Edits to a nanobody against a DUF469 family protein

Target, a DUF469 family protein from Pseudomonas (possibly one domain of it): MLSSQIQELGFELNLGFKEDLSDEAIDAFLDAFLAEAMDANGLDYVGGDDFGLVCLANRGSVSEEQRATVEAWLKGRNELTTIEVSPLLDAWYPEKPINPAS
Starting binder, a nanobody of 124 residues: DVQLVESGGGLVQPGGSLRLSCAYSGSIDYSSIFDWYRQAPGKERELVAGIMYMLLSYADSTNYADSVKGRFTISRDSAKNTVYLQMNSLKPEDTAVYYCNARVGKGGKFENYWGQGTQVTVSS

Here is the predicted structure of the unmutated complex.
Amino acid sequence: MLSSQIQELGFELNLGFKEDLSDEAIDAFLDAFLAEAMDANGLDYVGGDDFGLVCLANRGSVSEEQRATVEAWLKGRNELTTIEVSPLLDAWYPEKPINPAS
Amino acid sequence: DVQLVESGGGLVQPGGSLRLSCAYSGSIDYSSIFDWYRQAPGKERELVAGIMYMLLSYADSTNYADSVKGRFTISRDSAKNTVYLQMNSLKPEDTAVYYCNARVGKGGKFENYWGQGTQVTVSS
């Protein structure tokens, strides 16, 4: 087992949109999310409109403070009916426990 | 309707090269996370390389196991719906079944999908 590898921590988002939003409104939401929640906080994103993984933009780990900031941003939006934000997890090995620092 | 099919495995001498392909179909697209795993006889399956497309930077982010860094390269050709693993400077320790994995955002979660595997044998 190579449990001593440095982990890159991120978190997953699961978002439910209001049923009557147009495709254009969802695209506008994603643009705002990328600019205001991701770029402004030094984060990047892999995934689709409603589910994805948030990572640190320049390799490394997302902090709990960054996770909380993104969650607060999402809760302030009006496009969403469901907001699920995972605990921090290993971005490459999501089932692997978080290693203590060696 | 998600499918992953590996190809490109075979028998190769130490120091040789192989390129594995993982062709994908169905609802898999650029938003999926792709990984190559391998499992040698009597050993646990291990991550070899991973690739994810970062929307803000418009670029792939990649990860490698220490044992393959500098020798293996993961890449993606989205126009061909294919992920590759270029394996250079192959060693007997690289002998394993290699599996393609995709983490696909479906139904509000990442679900894992696996190919059937392709055998790589490095032997003199």
């Amino acid at each position: 087992m190579l449990s001593s590898q440095i982990q890159e921590l991120g978190f997953e988002l699961n978002l439910g949109f209001k049923e009557d939003l147009s495709d254009e409104a969802i695209d506008a939401f994603l643009d705002a999310f990328l600019a205001e929640a991701m770029d402004a906080n030094g984060l990047d994103y892999v995934g689709g409109d409603d589910f994805g993984l948030v990572c640190l933009a320049n390799r490394g780990s997302v902090s709990e403070e960054q996770r909380a900031t993104v969650e607060a941003w999402l809760k302030g939006r009006n496009e969403l009916t469901t907001i699920e934000v995972s605990p921090l997890l290993d971005a490459w090995y999501p089932e692997k426990p978080i290693n203590p620092a060696s | 309707d998600v499918q992953l099919v590996e190809s490109g495995g075979g028998l190769v001498q130490p120091g040789g090269s192989l390129r594995l392909s993982c062709a994908y179909s169905g609802s898999i697209d650029y938003s999926s996370i792709f990984d190559w795993y391998r499992q040698a006889p009597g050993k646990e399956r291990e991550l070899v390389a991973g690739i994810m497309y970062m929307l803000l930077s418009y670029a792939d982010s990649t990860n490698y196991a220490d044992s393959v860094k500098g020798r293996f390269t993961i890449s993606r050709d989205s126009a061909k719906n294919t992920v590759y693993l270029q394996m250079n400077s192959l060693k007997p320790e690289d002998t394993a079944v290699y599996y393609c994995n995709a983490r696909v955002g479906k139904g509000g979660k990442f679900e894992n999908y696996w190919g059937q595997g392709t055998q790589v044998t490095v032997s003199s």

Both chains were numbered sequentially from the first residue shown, so the nanobody positions do not follow an antibody numbering scheme. All structures and binding effects here were computed; nothing was measured in a laboratory.

The site on the target combined a strand running from Asp44 to Gly47, a neighboring strand around Phe51 to Cys55, a helix presenting Leu34, Met38 and Asp39, and a loop from Ala91 to Pro94. It was largely greasy, with acidic residues at Glu12, Asp39 and Asp44. In the starting model, the binder's second loop (CDR2) did most of the work. Met52 lay against Val46, Leu53 and Trp92, Met54 against Asp44, Tyr45 and Cys55, and Leu56 against the helix. The backbone of Leu55 hydrogen-bonded to Asp44 and Tyr45. In the third loop (CDR3), Phe110 covered Glu12, Phe51, Gly52 and Leu53, while the side chain of Arg103 bonded to the backbone of Ala91. Ser31 and Ile33, in the first loop (CDR1), touched Gly47 and Val46. This was the first baseline.

The first candidate was Ser31Arg + Met54Leu + Arg103Tyr. In the baseline, Ser31 rested on target Gly47, Met54 on Asp44, Tyr45 and Cys55, and Arg103 held the backbone of Ala91. Predicted effect on affinity, Ser31Arg + Met54Leu + Arg103Tyr: detrimental. The baseline stayed. The binder shifted in the model; Leu54 kept only Asp44, and Arg31 made slight contact with Gly47. Tyr103 gained a hydrogen bond to Glu12, but Arg103's bond to the loop was gone, which may have contributed. The three edits could not be separated.

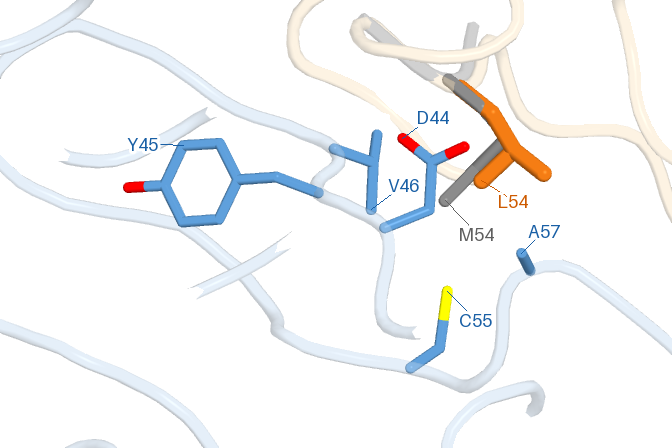
Met54Leu on the binder, old side chain in gray and new one in orange, beside target residues Asp44, Tyr45, Val46, Cys55 and Ala57 in blue. Dashes in these pictures mark polar contacts in a single prediction; the text follows the consensus of the predictions, so the two can differ.

The next candidate was Leu55Tyr alone. Leu55 packed against Leu34 and Tyr45 of the target, while its backbone bonded to Asp44 and Tyr45. What Leu55Tyr did, basically, was leave predicted binding as it was, and the baseline was kept. Tyr55 preserved all of those contacts and added a side-chain hydrogen bond to the backbone of Gly47. The likely reason for so little change is that the backbone bonds, which do not depend on the side chain's identity, carried much of this position's role.

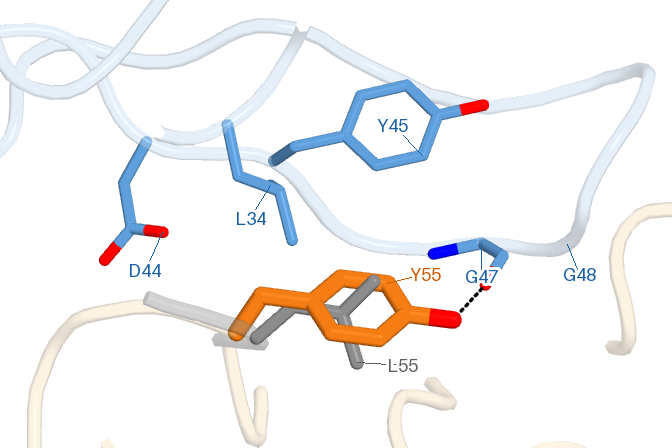
Leu55Tyr on the binder, with target residues Leu34, Asp44, Tyr45, Gly47 and Gly48.

Ser32Gly + Met54Ser + Lys109Asn followed. Ser32 and Lys109 had only glancing contact with Val46 and Phe51, respectively, whereas Met54 was well packed. Against the target, the Ser32Gly + Met54Ser + Lys109Asn form was predicted to perform worse than the baseline, which stayed in place. Ser54 hydrogen-bonded to Asp44 but no longer reached Tyr45 or Cys55, and the backbone bond from Leu55 to Asp44 disappeared. A small polar side chain probably filled the greasy pocket poorly, though the edits were tested only together.

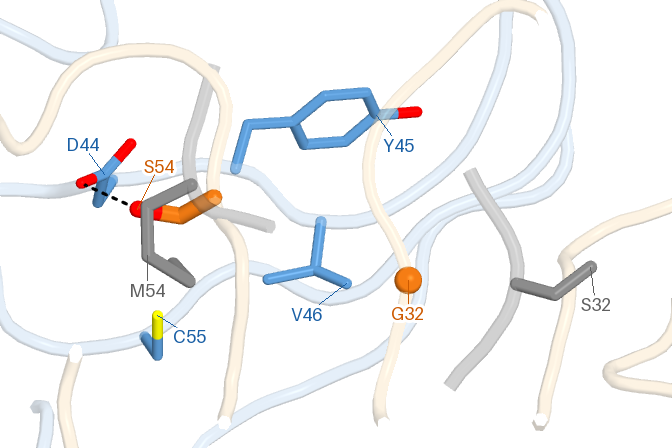
Met54Ser and Ser32Gly on the binder, with target residues Asp44, Tyr45, Val46 and Cys55.

Then came Tyr53Trp + Met54Pro + Arg103Tyr. Tyr53 grazed Tyr45 and Val46; Met54 and Arg103 had their contacts with the strands and the Ala91 backbone. Tyr53Trp + Met54Pro + Arg103Tyr likely made the binder, relative to the baseline, a much looser one, and it was not carried forward. Trp53 found no lasting contact. Pro54 still touched Asp44, Val46 and Cys55, and Tyr103 bonded to Glu12, but Met52 lost Leu53 and Ile33 lost Val46. Proline's rigidity may have disturbed the loop; the shares of the three edits remain unknown.

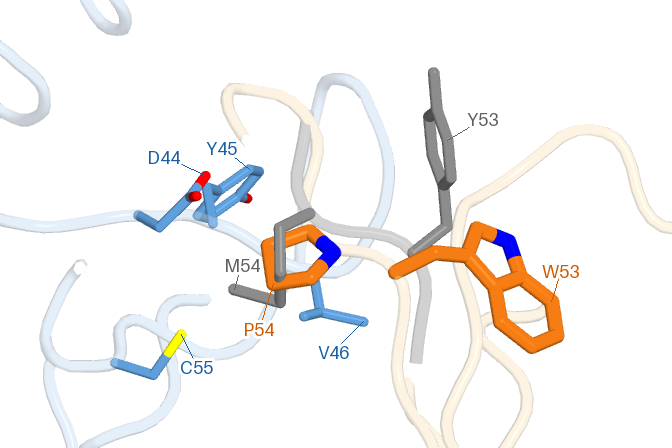
Met54Pro and Tyr53Trp on the binder, with target residues Asp44, Tyr45, Val46 and Cys55.

Gly105Tyr was tried by itself. Gly105, in CDR3, made only light contact with target Phe51. Predicted effect on affinity, Gly105Tyr: detrimental, so the baseline was unchanged. The new ring did pack against Glu12 and Phe51, yet the neighboring Phe110 lost its contact with Leu53. The bulk of tyrosine may have crowded Phe110, so that contact gained at one position was paid for at another.

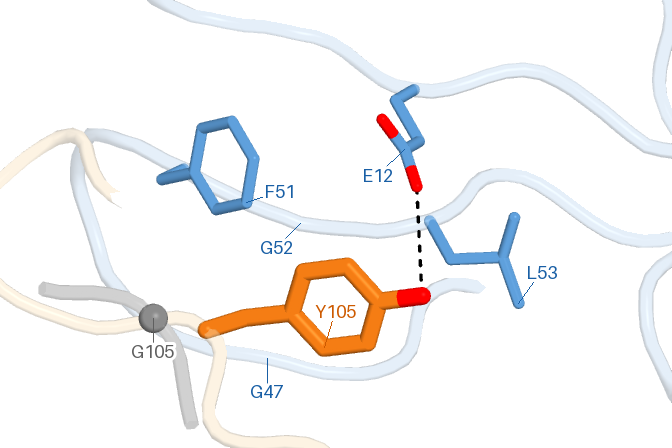
Gly105Tyr on the binder, with target residues Glu12, Gly47, Phe51, Gly52 and Leu53.

Met52Leu, another single edit, changed a CDR2 side chain that bridged Val46, Leu53 and Trp92. What Met52Leu did, basically, was reduce predicted binding, and Met52 remained in the baseline. Leu52 kept Trp92 but lost both Val46 and Leu53. Ser61 newly met Trp92, and Asn63 bonded to target Arg59, without making up the difference. Leucine is shorter than methionine, which probably explains why it no longer spanned the site.

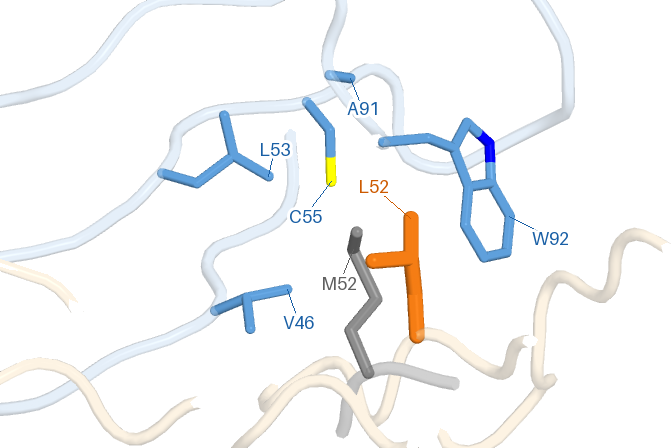
Met52Leu on the binder, with target residues Val46, Leu53, Cys55, Ala91 and Trp92.

The next candidate joined three CDR3 edits, Arg103Lys + Gly108Ile + Phe110Ile. Arg103 bonded to the Ala91 backbone, Gly108 lightly touched Asn14 and Phe51, and Phe110 spread over Glu12, Phe51, Gly52 and Leu53. Against the target, the Arg103Lys + Gly108Ile + Phe110Ile form was predicted to perform far worse than the baseline, which was retained. Lys103 contacted Pro94 without replacing the hydrogen bond. Ile110 kept Glu12 and Phe51 only, plausibly because it offers less surface than an aromatic ring. How the loss divided among the edits is unknown.

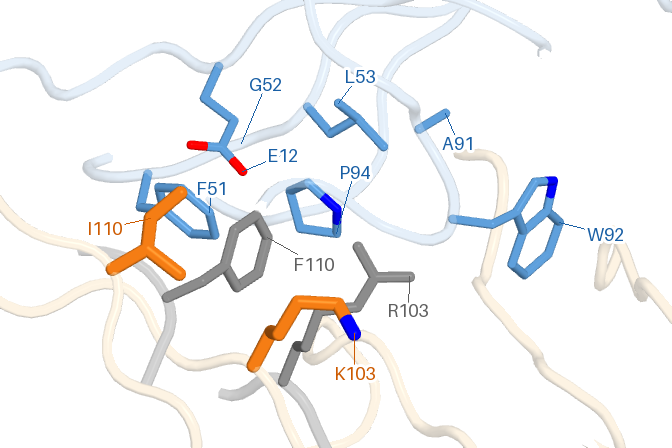
Phe110Ile and Arg103Lys on the binder, with target residues Glu12, Phe51, Gly52, Leu53, Ala91, Trp92 and Pro94.

Ser32Glu + Gly50Ala + Leu56Tyr came next. Ser32 and Gly50 made faint contact with Val46 and Trp92. Leu56 packed on Leu34, Met38, Asp39 and Asp44, with its backbone bonded to Asp44. Ser32Glu + Gly50Ala + Leu56Tyr likely made the binder, relative to the baseline, far looser, and the baseline stood. Tyr56 hydrogen-bonded to Asp39 but lost Met38; Ala50 packed on Trp92, and Glu32 had no stable partner. The larger ring may have suited the helix less well than leucine, but the group does not isolate that effect.

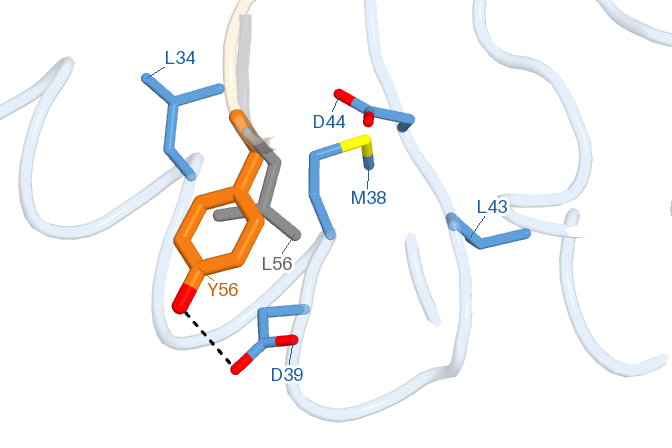
Leu56Tyr on the binder, with target residues Leu34, Met38, Asp39, Leu43 and Asp44.

Position 55 returned as the single edit Leu55Val, again starting from a residue that packed on Leu34 and Tyr45 and used its backbone to hold Asp44 and Tyr45. Effect on predicted affinity, Leu55Val: none expected. The baseline kept its leucine. Every one of those contacts survived with valine. The smaller side chain was evidently still sufficient in the model, which fits the idea that the backbone did much of the holding here.

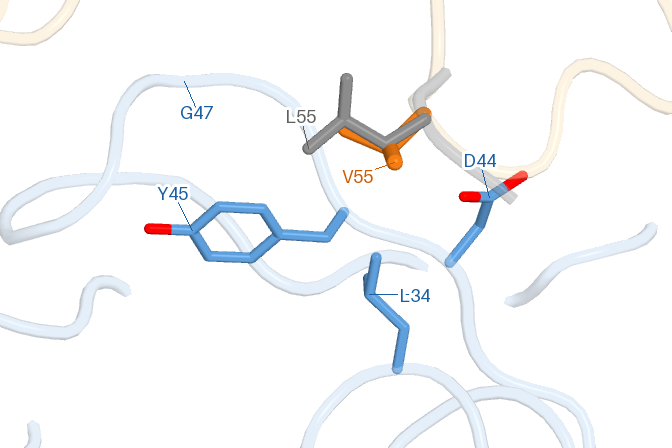
Leu55Val on the binder, with target residues Leu34, Asp44, Tyr45 and Gly47.

Ile33Tyr + Gly108Phe paired an edit in CDR1 with one in CDR3. Ile33 packed on Val46, and Gly108 lay lightly near Asn14 and Phe51. What Ile33Tyr + Gly108Phe did, basically, was leave predicted binding as it was, so neither edit was carried forward. Tyr33 kept Val46, reached Ala91 and Trp92, and bonded to the backbone of Ala91; Phe108 packed on Asn14. Met52, however, lost Leu53. The contacts do not explain why such visible gains counted for nothing, although that loss may have offset them.

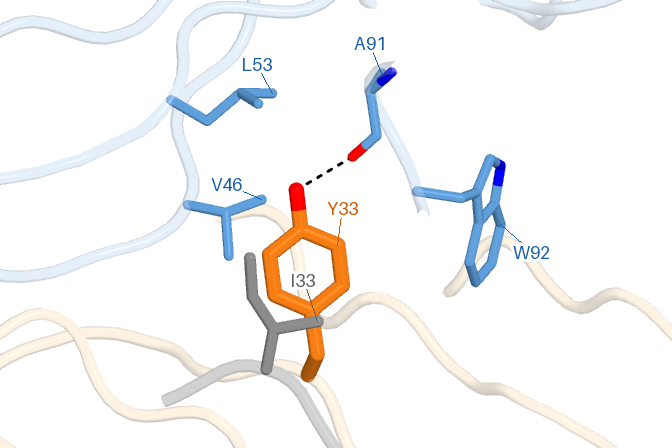
Ile33Tyr on the binder, with target residues Val46, Leu53, Ala91 and Trp92.

The next candidate was Met52Arg + Met54Leu + Lys109Arg. Met52 covered Val46, Leu53 and Trp92, Met54 covered Asp44, Tyr45 and Cys55, and Lys109 brushed Phe51. Against the target, the Met52Arg + Met54Leu + Lys109Arg form was predicted to perform better than the baseline, and it became the new baseline. Arg52 kept Val46 and Trp92 and added a side-chain hydrogen bond to the backbone of Ala91. Leu54 sat against Asp44 and Ala57, while Arg109 still barely met Phe51. Arginine's length and polarity may have helped by joining packing to a loop bond, but the three edits were not separated.

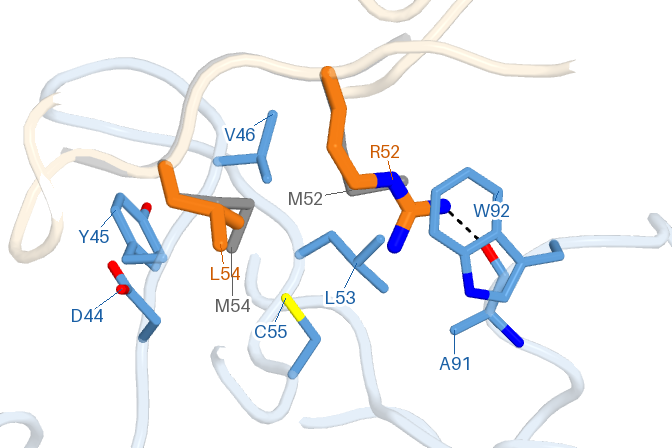
Met52Arg and Met54Leu on the binder, with target residues Asp44, Tyr45, Val46, Leu53, Cys55, Ala91 and Trp92.

On this new baseline, Leu56Phe + Gly108Ser was examined. Leu56 still packed on Leu34, Met38, Asp39 and Asp44, and the backbone of Gly108 now bonded to Asn14. Leu56Phe + Gly108Ser likely made the binder, relative to the baseline, much looser; both original residues stayed. Phe56 retained its backbone bond to Asp44 but packed only on Asp39, and Ser108 lost the bond to Asn14. The bulky ring probably fitted poorly beside the helix, though the Gly108 edit may also have contributed.

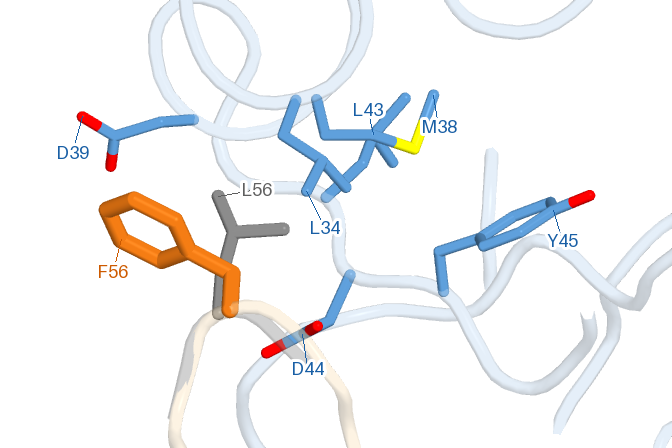
Leu56Phe on the binder, with target residues Leu34, Met38, Asp39, Leu43, Asp44 and Tyr45.

Ser31Ala + Phe110Leu was next. Ser31 packed on Gly47, and Phe110 on Phe51 and Gly52. Predicted effect on affinity, Ser31Ala + Phe110Leu: detrimental, and the baseline did not change. Ala31 held the same contact with Gly47, whereas Leu110 kept Phe51 alone. The backbone of Gly108 also exchanged its bond to Asn14 for one to target Asp50. Loss of aromatic surface at position 110 was a plausible cause, but the pair does not prove it.

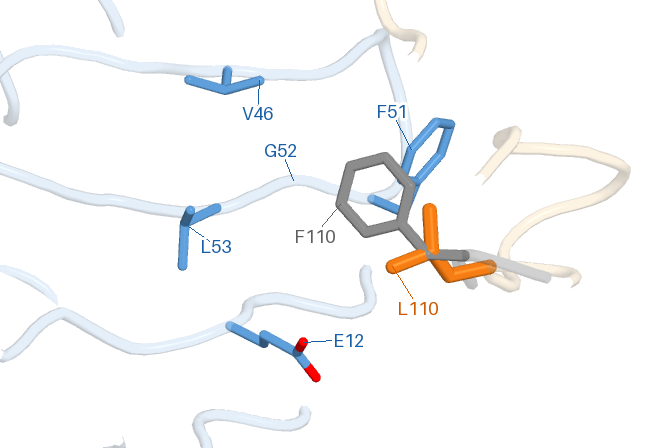
Phe110Leu on the binder, with target residues Glu12, Val46, Phe51, Gly52 and Leu53.

Leu54Tyr + Leu55Phe + Gly105Leu altered both CDR2 and CDR3. Leu54 packed on Asp44 and Ala57, Leu55 on Tyr45 with its backbone bonds intact, and Gly105 touched Phe51 lightly. What Leu54Tyr + Leu55Phe + Gly105Leu did, basically, was reduce predicted binding by a large margin, leaving the baseline as before. The model could not place the altered binder reliably on the target, so there were no dependable new contacts to read and no clear structural reason to give.

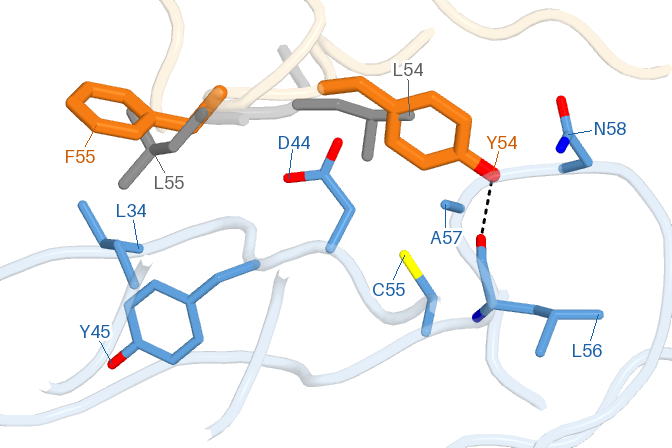
Leu54Tyr and Leu55Phe on the binder, with target residues Leu34, Asp44, Tyr45, Cys55, Leu56, Ala57 and Asn58.

Gly105Pro was then tested alone, at a glycine that scarcely met Phe51. Against the target, the Gly105Pro form was predicted to perform better than the baseline, and proline was carried forward. Pro105 packed on Gly47 and Phe51, and Phe110 regained contact with Leu53. Proline probably helped by adding a compact nonpolar surface without the bulk of tyrosine, the earlier single edit here, although that one was judged on a different baseline.

Leu55Lys + Leu56Pro followed on the updated baseline. Leu55 packed on Tyr45 and held Asp44 and Tyr45 through its backbone; Leu56 packed along the helix and made its own backbone bond to Asp44. Leu55Lys + Leu56Pro likely made the binder, relative to the baseline, far looser, so both leucines stayed. Lys55 formed a salt bridge with Asp39, but Pro56 made no stable contact, the binder shifted, and the backbone bonds from 55, 56 and 57 were lost. One new charge pair apparently could not replace that network; the two edits cannot be judged apart.

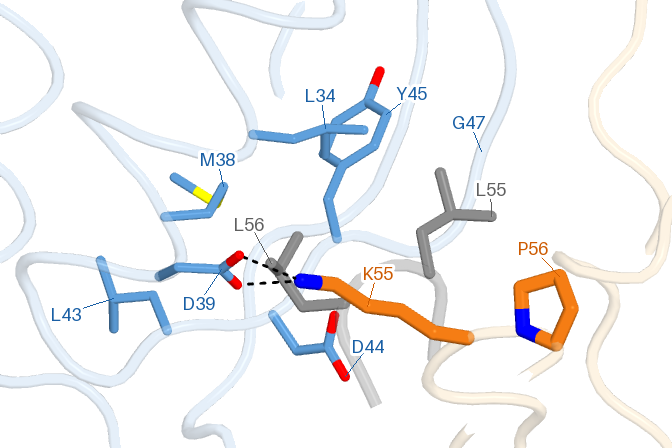
Leu55Lys and Leu56Pro on the binder, with target residues Leu34, Met38, Asp39, Leu43, Asp44, Tyr45 and Gly47.

Ser31Met + Leu55Phe came next. Ser31 packed on Gly47, and Leu55 had its packing on Tyr45 and backbone bonds to the strand. Predicted effect on affinity, Ser31Met + Leu55Phe: detrimental, with the baseline again retained. Phe55 kept all of the old contacts. Met31 lay only loosely near Val46, Gly47 and Gly48, perhaps because it was too large to settle against the glycines. Binder residues Arg45 and Trp114 gained target neighbors Pro100 and Ile98, so the contacts explain the loss only partly.

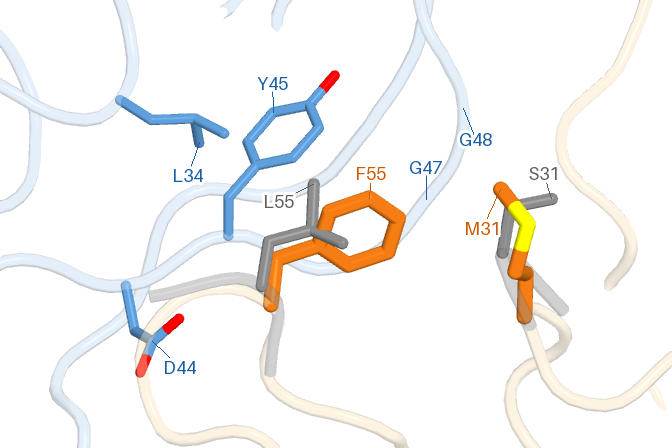
Leu55Phe and Ser31Met on the binder, with target residues Leu34, Asp44, Tyr45, Gly47 and Gly48.

Leu56Ile + Phe110Trp was tried next. Leu56 packed on Leu34, Met38, Asp39 and Asp44, with a backbone bond to Asp44, and Phe110 packed on Phe51, Gly52 and Leu53. What Leu56Ile + Phe110Trp did, basically, was boost predicted binding, and both edits entered the baseline. Ile56 reproduced the leucine's contacts. Trp110 bonded to Glu12 and packed on Val46, Phe51 and Gly52, though it gave up Leu53. Tryptophan's larger aromatic surface and its polar ring nitrogen offer a likely reason, but the pair was not split.

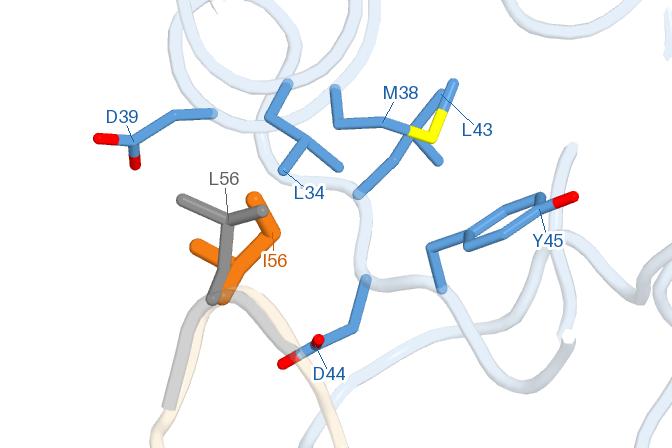
Leu56Ile on the binder, with target residues Leu34, Met38, Asp39, Leu43, Asp44 and Tyr45.

Tyr53Ile + Leu55Arg was assessed against that baseline. Tyr53 only skimmed Tyr45 and Val46, while Leu55 packed on Tyr45 and bonded to the strand through its backbone. Against the target, the Tyr53Ile + Leu55Arg form was predicted to perform worse than the baseline, and it was set aside. Ile53 changed little. Arg55 kept the backbone bonds and added a side-chain bond to the backbone of Gly47, but Arg52 lost Val46 and Asp66 lost its hydrogen bond to Ser3. Crowding or repulsion between the two positively charged arginines is possible; the contacts do not settle it.

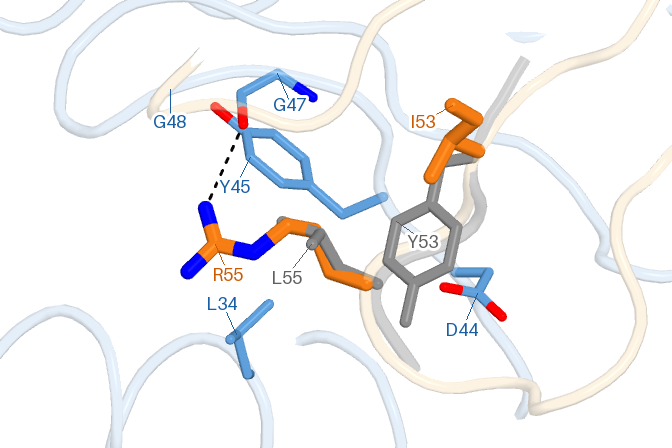
Leu55Arg and Tyr53Ile on the binder, with target residues Leu34, Asp44, Tyr45, Gly47 and Gly48.

The overall best was therefore the baseline set by Leu56Ile + Phe110Trp, which also carried Met52Arg, Met54Leu, Gly105Pro and Lys109Arg. It was predicted to bind far better than the starting design.

Final binder: DVQLVESGGGLVQPGGSLRLSCAYSGSIDYSSIFDWYRQAPGKERELVAGIRYLLISYADSTNYADSVKGRFTISRDSAKNTVYLQMNSLKPEDTAVYYCNARVPKGGRWENYWGQGTQVTVSS

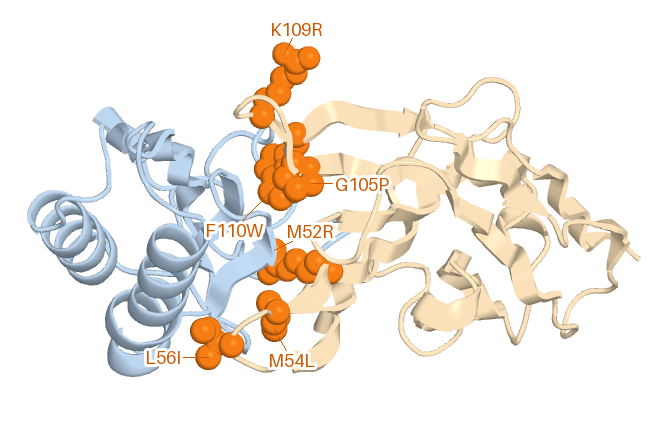
The whole final complex, target in pale blue and binder in pale orange, with side chains that differ from the start shown as orange spheres.

The predictions favored a binder that joined a firmly held CDR2 to an aromatic contact from CDR3. At position 55, the backbone bonds to Asp44 and Tyr45 mattered more than the exact side chain: tyrosine and valine were neutral alone, while phenylalanine, lysine and arginine appeared only in losing combinations. Position 56 needed a branched aliphatic side chain against Leu34 and Met38. Leucine and isoleucine fitted there; tyrosine, phenylalanine and proline all belonged to groups that fared far worse.

Position 52 had to span Val46 and Trp92. Leucine alone weakened predicted binding, whereas arginine, which also reached the Ala91 backbone, was part of an improvement. Position 54 seemed to want a medium-sized greasy residue, with doubt: leucine occurred in both a losing and a winning group, while serine, proline and tyrosine occurred only in losing ones.

Position 110 favored a broad aromatic surface over Phe51 and Gly52, and tryptophan could also bond to Glu12. Isoleucine and leucine accompanied losses. At 105, compact proline was favored over glycine, and tyrosine was not. Arginine at 103 was best left alone, since both tyrosine and lysine came with losses; in the final model its side chain bonded to the backbone of Trp92. A small residue at 31 suited Gly47, although even alanine was in a losing pair. Position 33 tolerated tyrosine in the one pair tested.

Above all, the predictions advised against buying a new contact at the expense of the CDR2 backbone bonds or the packing around them. Several added hydrogen bonds, and one salt bridge, came with no predicted gain.